The target is the endoribonuclease YoeB from Lactobacillaceae, a bacterial toxin that cuts RNA. The binder is an antibody Fv, a heavy variable domain paired with a light one. Both the structures and the binding outcomes below are computed from models of the complex, not measured. Residues are numbered sequentially along each chain shown.

Target sequence: MNNWHVQAVKSARKDLKKARQSNLNRALMEIIDTLRTNPYAQTQSFEKLTPPAAGKYSRRLNSQHRVVYIIDIPSHTVTILSAWSHYE

Starting heavy and light chains: VH: EVQLVESGGGLVQPGGSLRLSCAASGFDIDDTAMHWVRQAPGKGLEWVASILPILLSRSYADSVKGRFTISADTSKNTAYLQMNSLRAEDTAVYYCARDDDDEDRPTEYDILDYWGQGTLVTVSS VL: DIQMTQSPSSLSASVGDRVTITCRASQSVSYNGLAWYQQKPGKAPKLLIYSASNLQSGVPSRFSGSRSGTDFTLTISSLQPEDFATYYCQQDNPGGRLTFGQGTKVELK

A model of the two together, with the target as the first chain:
Amino acid sequence: MNNWHVQAVKSARKDLKKARQSNLNRALMEIIDTLRTNPYAQTQSFEKLTPPAAGKYSRRLNSQHRVVYIIDIPSHTVTILSAWSHYE
Amino acid sequence: EVQLVESGGGLVQPGGSLRLSCAASGFDIDDTAMHWVRQAPGKGLEWVASILPILLSRSYADSVKGRFTISADTSKNTAYLQMNSLRAEDTAVYYCARDDDDEDRPTEYDILDYWGQGTLVTVSS
Amino acid sequence: DIQMTQSPSSLSASVGDRVTITCRASQSVSYNGLAWYQQKPGKAPKLLIYSASNLQSGVPSRFSGSRSGTDFTLTISSLQPEDFATYYCQQDNPGGRLTFGQGTKVELK
């Protein structure tokens, strides 16, 4: 089992806490488990965001909110950049 | 007022175990990252382990990986360091520290803005 | 991991002296920050500088930090009696790991 290290930028921590304290807690924990296992998994409305060169990905918490993250392959690290907001 | 209070240090024989506690007050540990940093007598600071409780993400120094476990109990607002298979080189004062949670700072890295008083662990025959 | 090499390991100085301490990173890190800490005997470390050059609240303006490439510098413009202490730099690494420099002890001459 090849686990990725999942971390978050400081500006994302409050949104993550809001999601953990809401009816989206299960959805968030499922996304975090997915990020630890395979951050490219074709689930949870997985999407590579525009522009592709920015290297950002998203997964949906629900119809309104998503988790946005980047992947660093050499360090096997996923960094969550935002949560709880609709990213354009 | 932010406070961090470590406890659980003491004298232990090589191969033994101890559990350190870091009781936090004045903030919610779910809002920050928590760290253990140790200092052997007369030596410098050495990072040991970190946890980001909101994600249950943990990191360890290579010198302790497989022997030490960091955890958090958010209902008690307390972080823990379970230390197993202790060795003489683990003798140190163990500090807990928090990462800064100030949204007004444009930082992408951990800043250890509050530290506890430290708890001494002595591993000796 | 990024290694932080502090220099000097110790120095002797008089009150009023300008003191300079350097941490060198083993590789370039464009978005990882560097922090400086002060530690007095028997006490926990205290944050002085974050993001290489920003003063923590309550820290006297005689402390300053700067960066040039992989070299990070802490300067005390006019050393005071309460500044005799050991100073450490700290850098983040990928994977949520931290690294401290070895420390610099500033002693009364």

In the starting model the heavy chain does nearly all the work, against a target surface rich in lysine and arginine. In CDR-H1, heavy D28 and D31 form salt bridges with target K17, and D30 lies against the same lysine. In CDR-H3, heavy D99 bridges K10 and R13, while E103 pairs with K14. Between these acidic loops, CDR-H2 offers a nonpolar stretch: heavy L52 rests on R13, I54 covers L16, K17 and R20, and L55 reaches V6, Q7, L16, I32 and I80. The light chain only skirts the edge of the site. This is the first parent sequence, against which each step is compared.

## Step 1: heavy S57R and D99T

Two substitutions are made together. Heavy S57, in CDR-H2, uses its side chain to hydrogen-bond the backbone of target V6. Heavy D99, in CDR-H3, holds its salt bridges with K10 and R13.

The pair is computed to be strongly unfavorable, so the parent sequence stays. R57 now contacts and hydrogen-bonds H5 instead of V6, and T99 has no lasting contact with the target. A likely reason is charge: the pair adds a positive group and removes a negative one beside a basic surface. The step cannot say which substitution costs more.

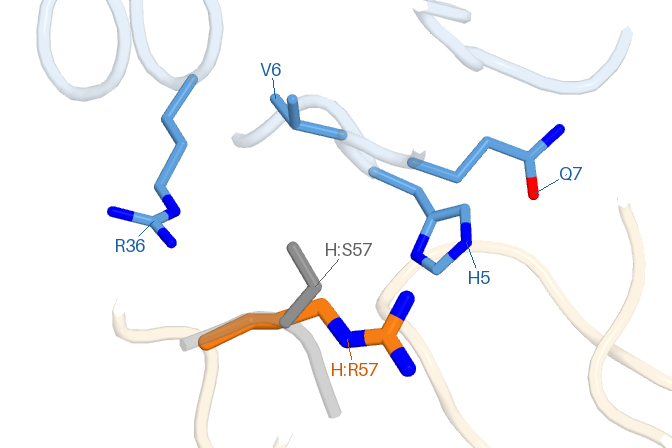
Heavy S57R beside target H5, V6, Q7 and R36, with the old side chain gray, the new one orange and the target's residues blue. Each close-up shows one of several predicted models, with close polar atoms joined by dashes; a bond that most other predictions lack is treated as absent in the text.

## Step 2: heavy I54E

Heavy I54 sits in CDR-H2, its side chain against target L16, K17 and R20, while its backbone hydrogen-bonds R20. The substitution puts an acid among these residues, two of them basic.

It is computed to be strongly unfavorable, and the parent sequence is unchanged. E54 keeps the backbone bond to R20, but its side chain now lies on R13, leaving L16, K17 and R20. Glutamate gains no salt bridge here, and the loss of a nonpolar side chain beside L16 probably matters more than the added charge.

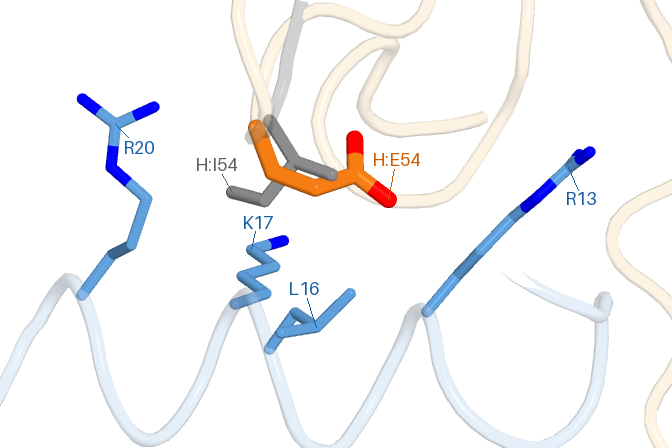
Heavy I54E beside target R13, L16, K17 and R20.

## Step 3: heavy S59R

Heavy S59, near the end of CDR-H2, makes only slight contact with target H5. Arginine is much longer and carries a positive charge.

This substitution is computed to be neutral and is not carried forward. R59 does settle against H5, and heavy S57 gains a hydrogen bond to the same histidine. Heavy D100 trades its backbone hydrogen bond to K10 for a salt bridge. The extra contact may be offset by placing another positive charge near a basic surface.

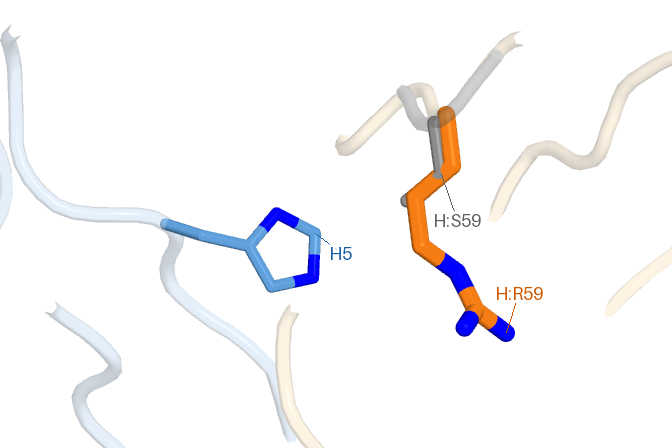
Heavy S59R beside target H5.

## Step 4: heavy D30Y

Heavy D30, in CDR-H1, lies against target K17. Tyrosine replaces its negative charge with a large aromatic ring that can still hydrogen-bond.

The model computes this to be neutral, and the parent sequence keeps D30. Y30 stays on K17 and extends to R20, which it both touches and hydrogen-bonds. The wider contact perhaps compensates for the lost acid without outweighing it.

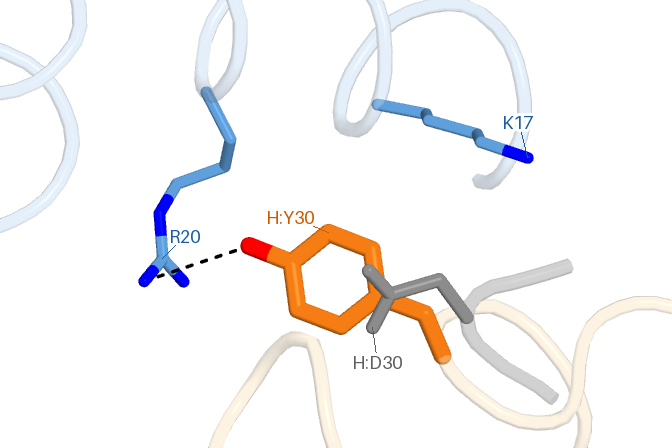
Heavy D30Y beside target K17 and R20.

## Step 5: heavy L55F and light G96L

Heavy L55 is the most connected residue of CDR-H2: its side chain meets target V6, Q7, L16, I32 and I80, and its backbone hydrogen-bonds R36. Light G96, in CDR-L3, just grazes H5 and Q7. Both substitutions add bulk.

Together they are computed to be strongly unfavorable, and neither is kept. The model cannot place either new residue reliably, so there are no new contacts to interpret. Added size may be hard to fit at one site or both, but the step does not separate them.

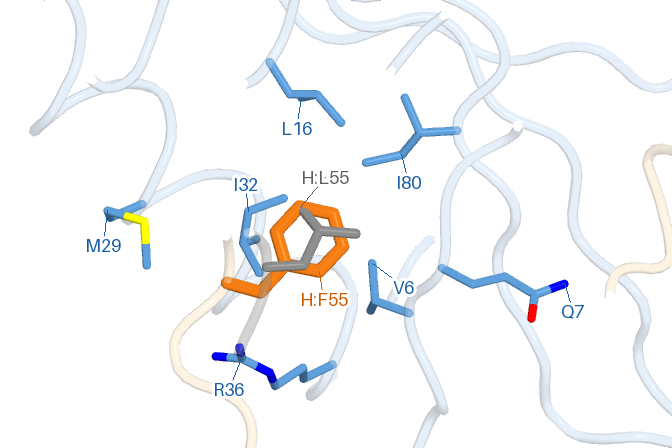
Heavy L55F beside target V6, Q7, L16, M29, I32, R36 and I80.

## Step 6: heavy L52F and L55T

Both substitutions fall in CDR-H2. Heavy L52 rests on target R13, and L55 has the broad set of contacts just described. One becomes larger and aromatic, the other smaller and more polar.

The combination is computed to be strongly unfavorable; the parent sequence remains the starting design. F52 touches Q7 as well as R13. T55 keeps V6, I32 and the backbone bond to R36, and adds a side-chain hydrogen bond to the V6 backbone, but it loses Q7, L16 and I80. That shrunken nonpolar contact is a plausible cause, though F52 may contribute.

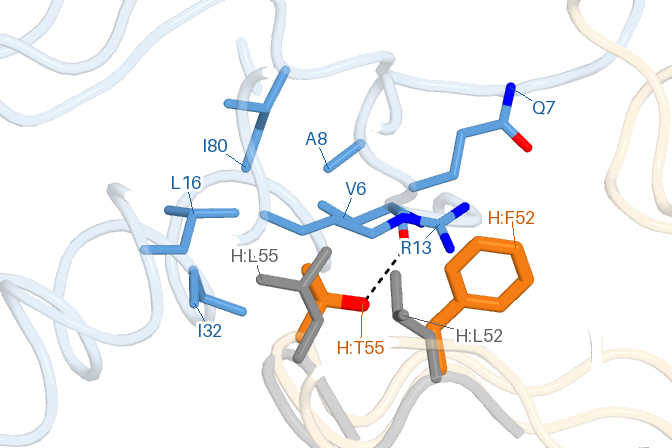
Heavy L52F and L55T beside target V6, Q7, A8, R13, L16, I32 and I80.

## Step 7: heavy I54V and P106S

Heavy I54 returns to the test, this time trimmed to valine, which is smaller but still nonpolar. Heavy P106, in CDR-H3, makes no lasting contact with the target, and serine gives that position a polar side chain.

The pair is computed to be favorable, and both substitutions enter the parent sequence. V54 stays on L16 and K17 but gives up R20. S106 hydrogen-bonds K10, heavy D100 gains a salt bridge with K10, and heavy T107 forms a backbone-to-backbone bond with it. Heavy E103 shifts from K14 to S11. The added polar contacts to K10 may explain the gain, but the two substitutions are not tested apart.

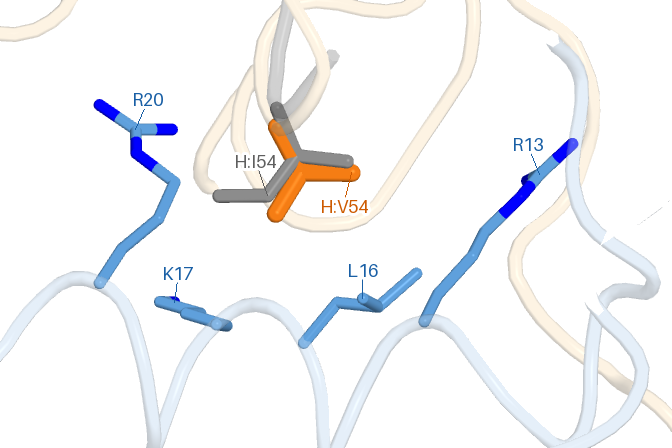
Heavy I54V beside target R13, L16, K17 and R20.

## Step 8: heavy L56D

Heavy L56, in CDR-H2, contacts target R36 through a backbone hydrogen bond. The substitution exchanges a nonpolar side chain for an acidic one near that arginine.

It is computed to be neutral, and L56 remains in the parent sequence. D56 keeps the backbone bond but forms no salt bridge, while the S106 bond to K10 disappears. Because the contact here comes from the backbone, the side chain may have little influence.

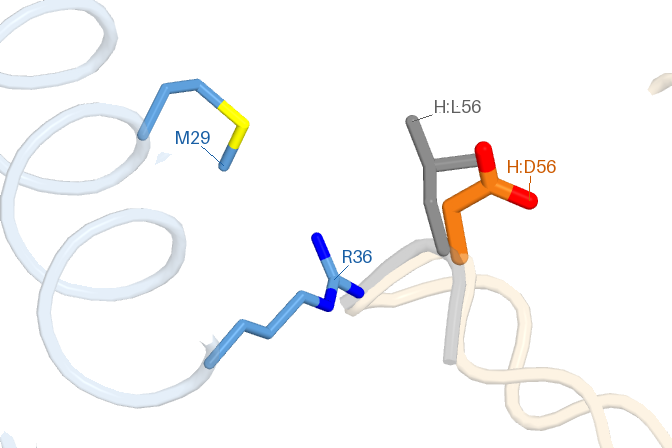
Heavy L56D beside target M29 and R36.

## Step 9: heavy L55Y and L56E

Two neighbors in CDR-H2 change at once. Heavy L55 still fills its nonpolar site around target V6, L16, I32 and I80, and heavy L56 still bonds R36 through its backbone.

The result is computed to be strongly unfavorable, and the parent sequence stands. The whole binder takes a different pose: Y55 now touches K14, K18 and W84 and hydrogen-bonds D15, while E56 has no lasting contact. Tyrosine's size and polarity may suit the old site poorly, but the altered pose and the second substitution leave the cause open.

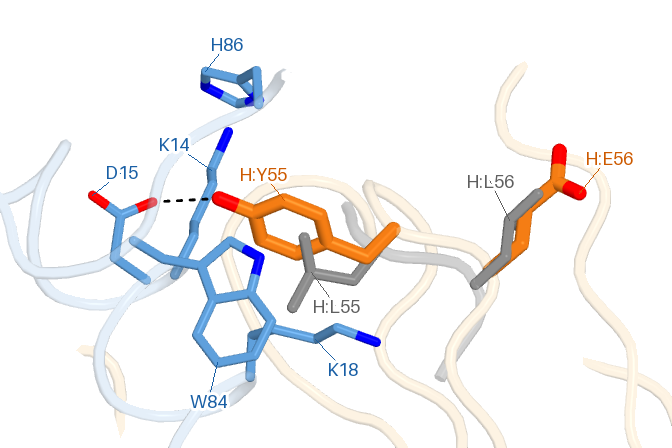
Heavy L55Y and L56E near target K14, D15, K18, W84 and H86, with the old binder laid onto the new pose.

## Step 10: heavy L55S and D102Q

Heavy L55 is now cut down to a small polar serine. In CDR-H3, heavy D102, which comes only marginally close to target K10, loses its charge to glutamine.

This pair is computed to be strongly unfavorable and is set aside. S55 hydrogen-bonds the V6 backbone and keeps the backbone bond to R36, but all the leucine's side-chain packing is gone. Heavy L52 picks up Q7 and A8; S106 and T107 lose their bonds to K10. Q102 remains marginal. The missing nonpolar bulk at position 55 is the likelier problem, though this is not isolated.

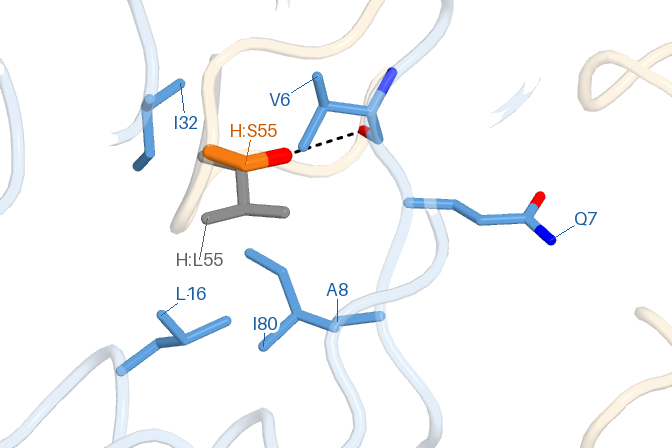
Heavy L55S beside target V6, Q7, A8, L16, I32 and I80.

## Step 11: heavy D31E

Heavy D31, in CDR-H1, touches target K17 and forms a salt bridge with it. Glutamate carries the same charge on a slightly longer side chain.

The substitution is computed to be favorable, and E31 joins V54 and S106 in the parent sequence. E31 keeps the salt bridge and its contact with K17, and now also reaches K14. Heavy L52 gains contact with Q7. The extra length probably lets one acid serve two lysines.

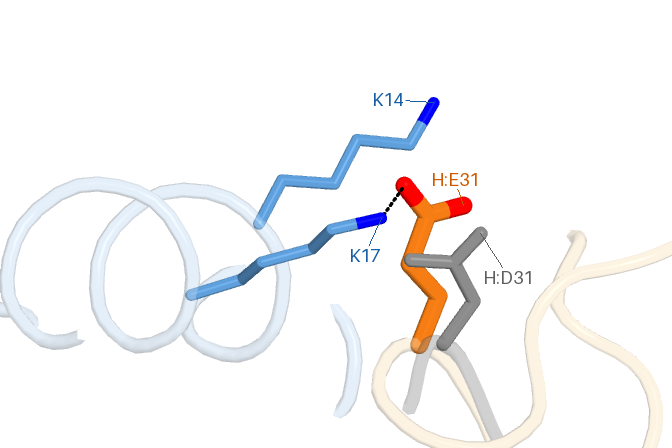
Heavy D31E beside target K14 and K17.

## Step 12: light G95F

Light G95, in CDR-L3, brushes against target H5 and T77. Phenylalanine places a large aromatic side chain where there was none.

It is computed to be unfavorable, and the glycine is retained. F95 lies against S75, while heavy E103 loses its contact with S11. A bulky nonpolar ring probably gains little from a small polar serine.

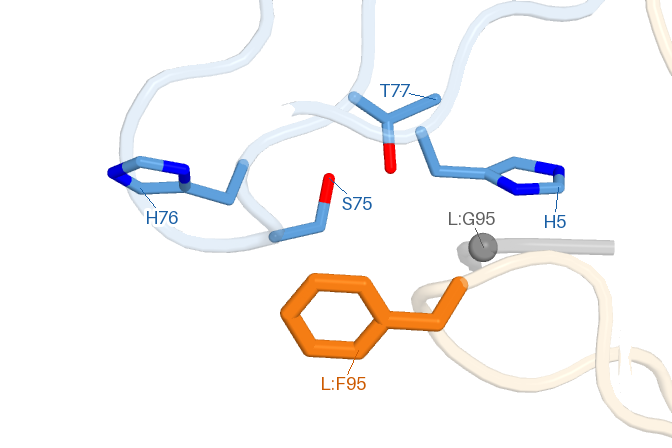
Light G95F beside target H5, S75, H76 and T77.

## Step 13: heavy S57Y

Heavy S57 is tested again, now alone. Its side chain still hydrogen-bonds the backbone of target V6, and tyrosine is far larger.

The change is computed to be strongly unfavorable, so S57 stays. Y57 lies on H5 and no longer bonds V6. Heavy E108 gains contact with V9 and a hydrogen bond to the K10 backbone, but L52 loses Q7 and E103 loses S11. The small serine seems better suited to this spot than a bulky ring.

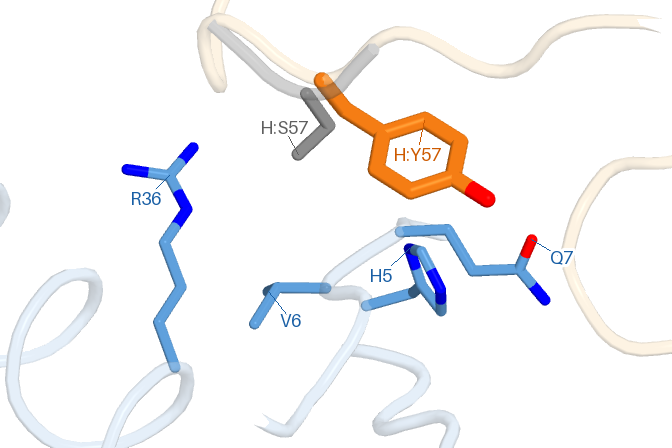
Heavy S57Y beside target H5, V6, Q7 and R36.

## Step 14: heavy S57Y and S106Q

The same tyrosine is paired with a longer polar residue at heavy position 106 in CDR-H3, where S106 now makes only faint contact with target K10.

The pair is computed to be strongly unfavorable, and the parent sequence is kept. Y57 both touches and hydrogen-bonds H5, but the V6 bond is again missing. Q106 has no lasting contact. Heavy L56 reaches M29 and E103 bridges K14, while L52 loses Q7. Since S57Y fares badly alone, it probably accounts for much of this result; the effect of S106Q remains unknown.

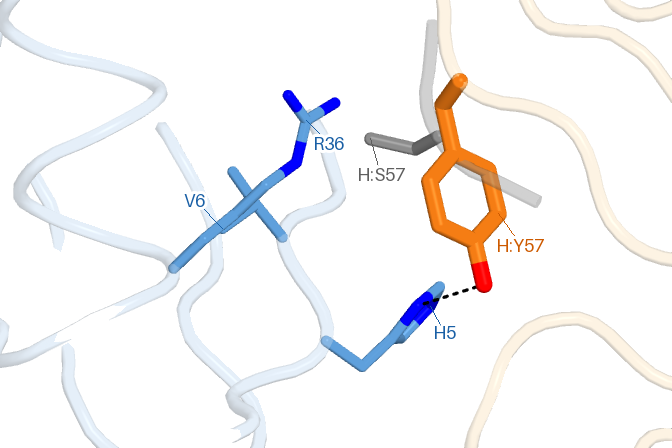
Heavy S57Y, from the pair with S106Q, beside target H5, V6 and R36.

## Step 15: heavy D104E

Heavy D104, in CDR-H3, has no lasting contact with the target. Glutamate preserves its charge and adds a little length.

This substitution is computed to be neutral, and D104 is retained. E104 makes no lasting contact either, which fits the absence of an effect.

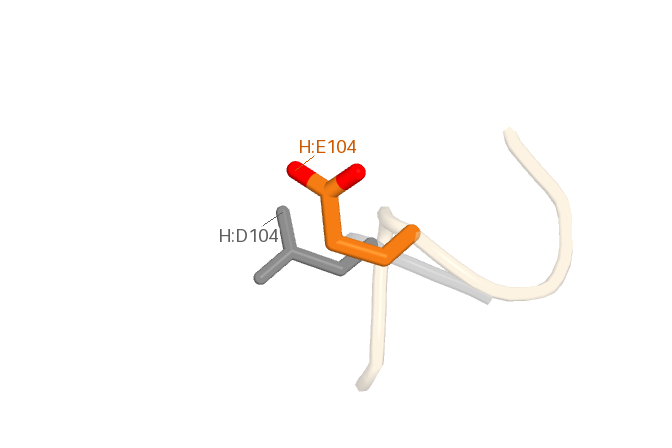
Heavy D104E, with no target residue close enough to be drawn.

## The final sequence

The best design is the parent sequence from step 11, which carries heavy D31E, I54V and P106S. It is computed to be favorable relative to the starting design.

Final heavy and light chains: VH: EVQLVESGGGLVQPGGSLRLSCAASGFDIDETAMHWVRQAPGKGLEWVASILPVLLSRSYADSVKGRFTISADTSKNTAYLQMNSLRAEDTAVYYCARDDDDEDRSTEYDILDYWGQGTLVTVSS VL: DIQMTQSPSSLSASVGDRVTITCRASQSVSYNGLAWYQQKPGKAPKLLIYSASNLQSGVPSRFSGSRSGTDFTLTISSLQPEDFATYYCQQDNPGGRLTFGQGTKVELK

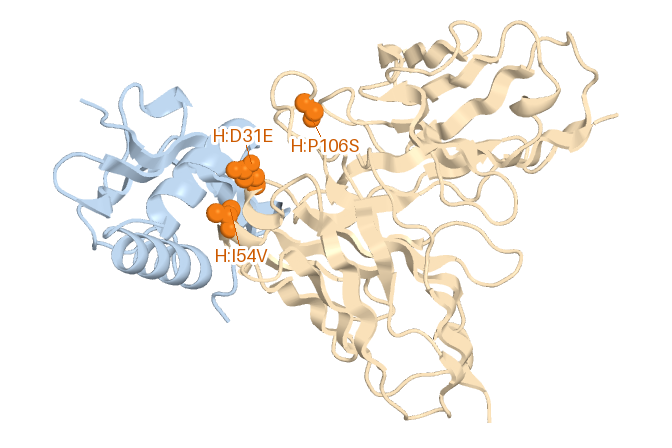
The whole final complex, with the target pale blue, the binder pale orange and the side chains that differ from the start shown as orange spheres.

## What this target wants from a binder

The predictions favor acids around a nonpolar center. In CDR-H1, heavy D28, D30 and E31 all form salt bridges with target K17 in the final model. Glutamate at 31 is the clearest single gain, while position 30 also tolerates tyrosine. In CDR-H3, D99 and D100 answer K10 and R13. Keeping D99 is sensible, though its loss was tested only alongside S57R.

In CDR-H2, position 54 wants a nonpolar side chain against L16 and K17: valine appears in a favorable pair, whereas glutamate fails alone. Leucine at 55 looks central, since phenylalanine, threonine, tyrosine and serine all appear in strongly unfavorable pairs, but none was tried alone. Position 57 favors a small serine that can bond the V6 backbone; tyrosine fails there even by itself. Positions 56 and 59 are more forgiving, at least to the aspartate and arginine tried singly.

What the predictions advise against is bulk at heavy 57 or light 95, charge at heavy 54 and, more tentatively, any replacement of heavy L55. An acid helps where it can reach a lysine or arginine, not simply because the surface is basic.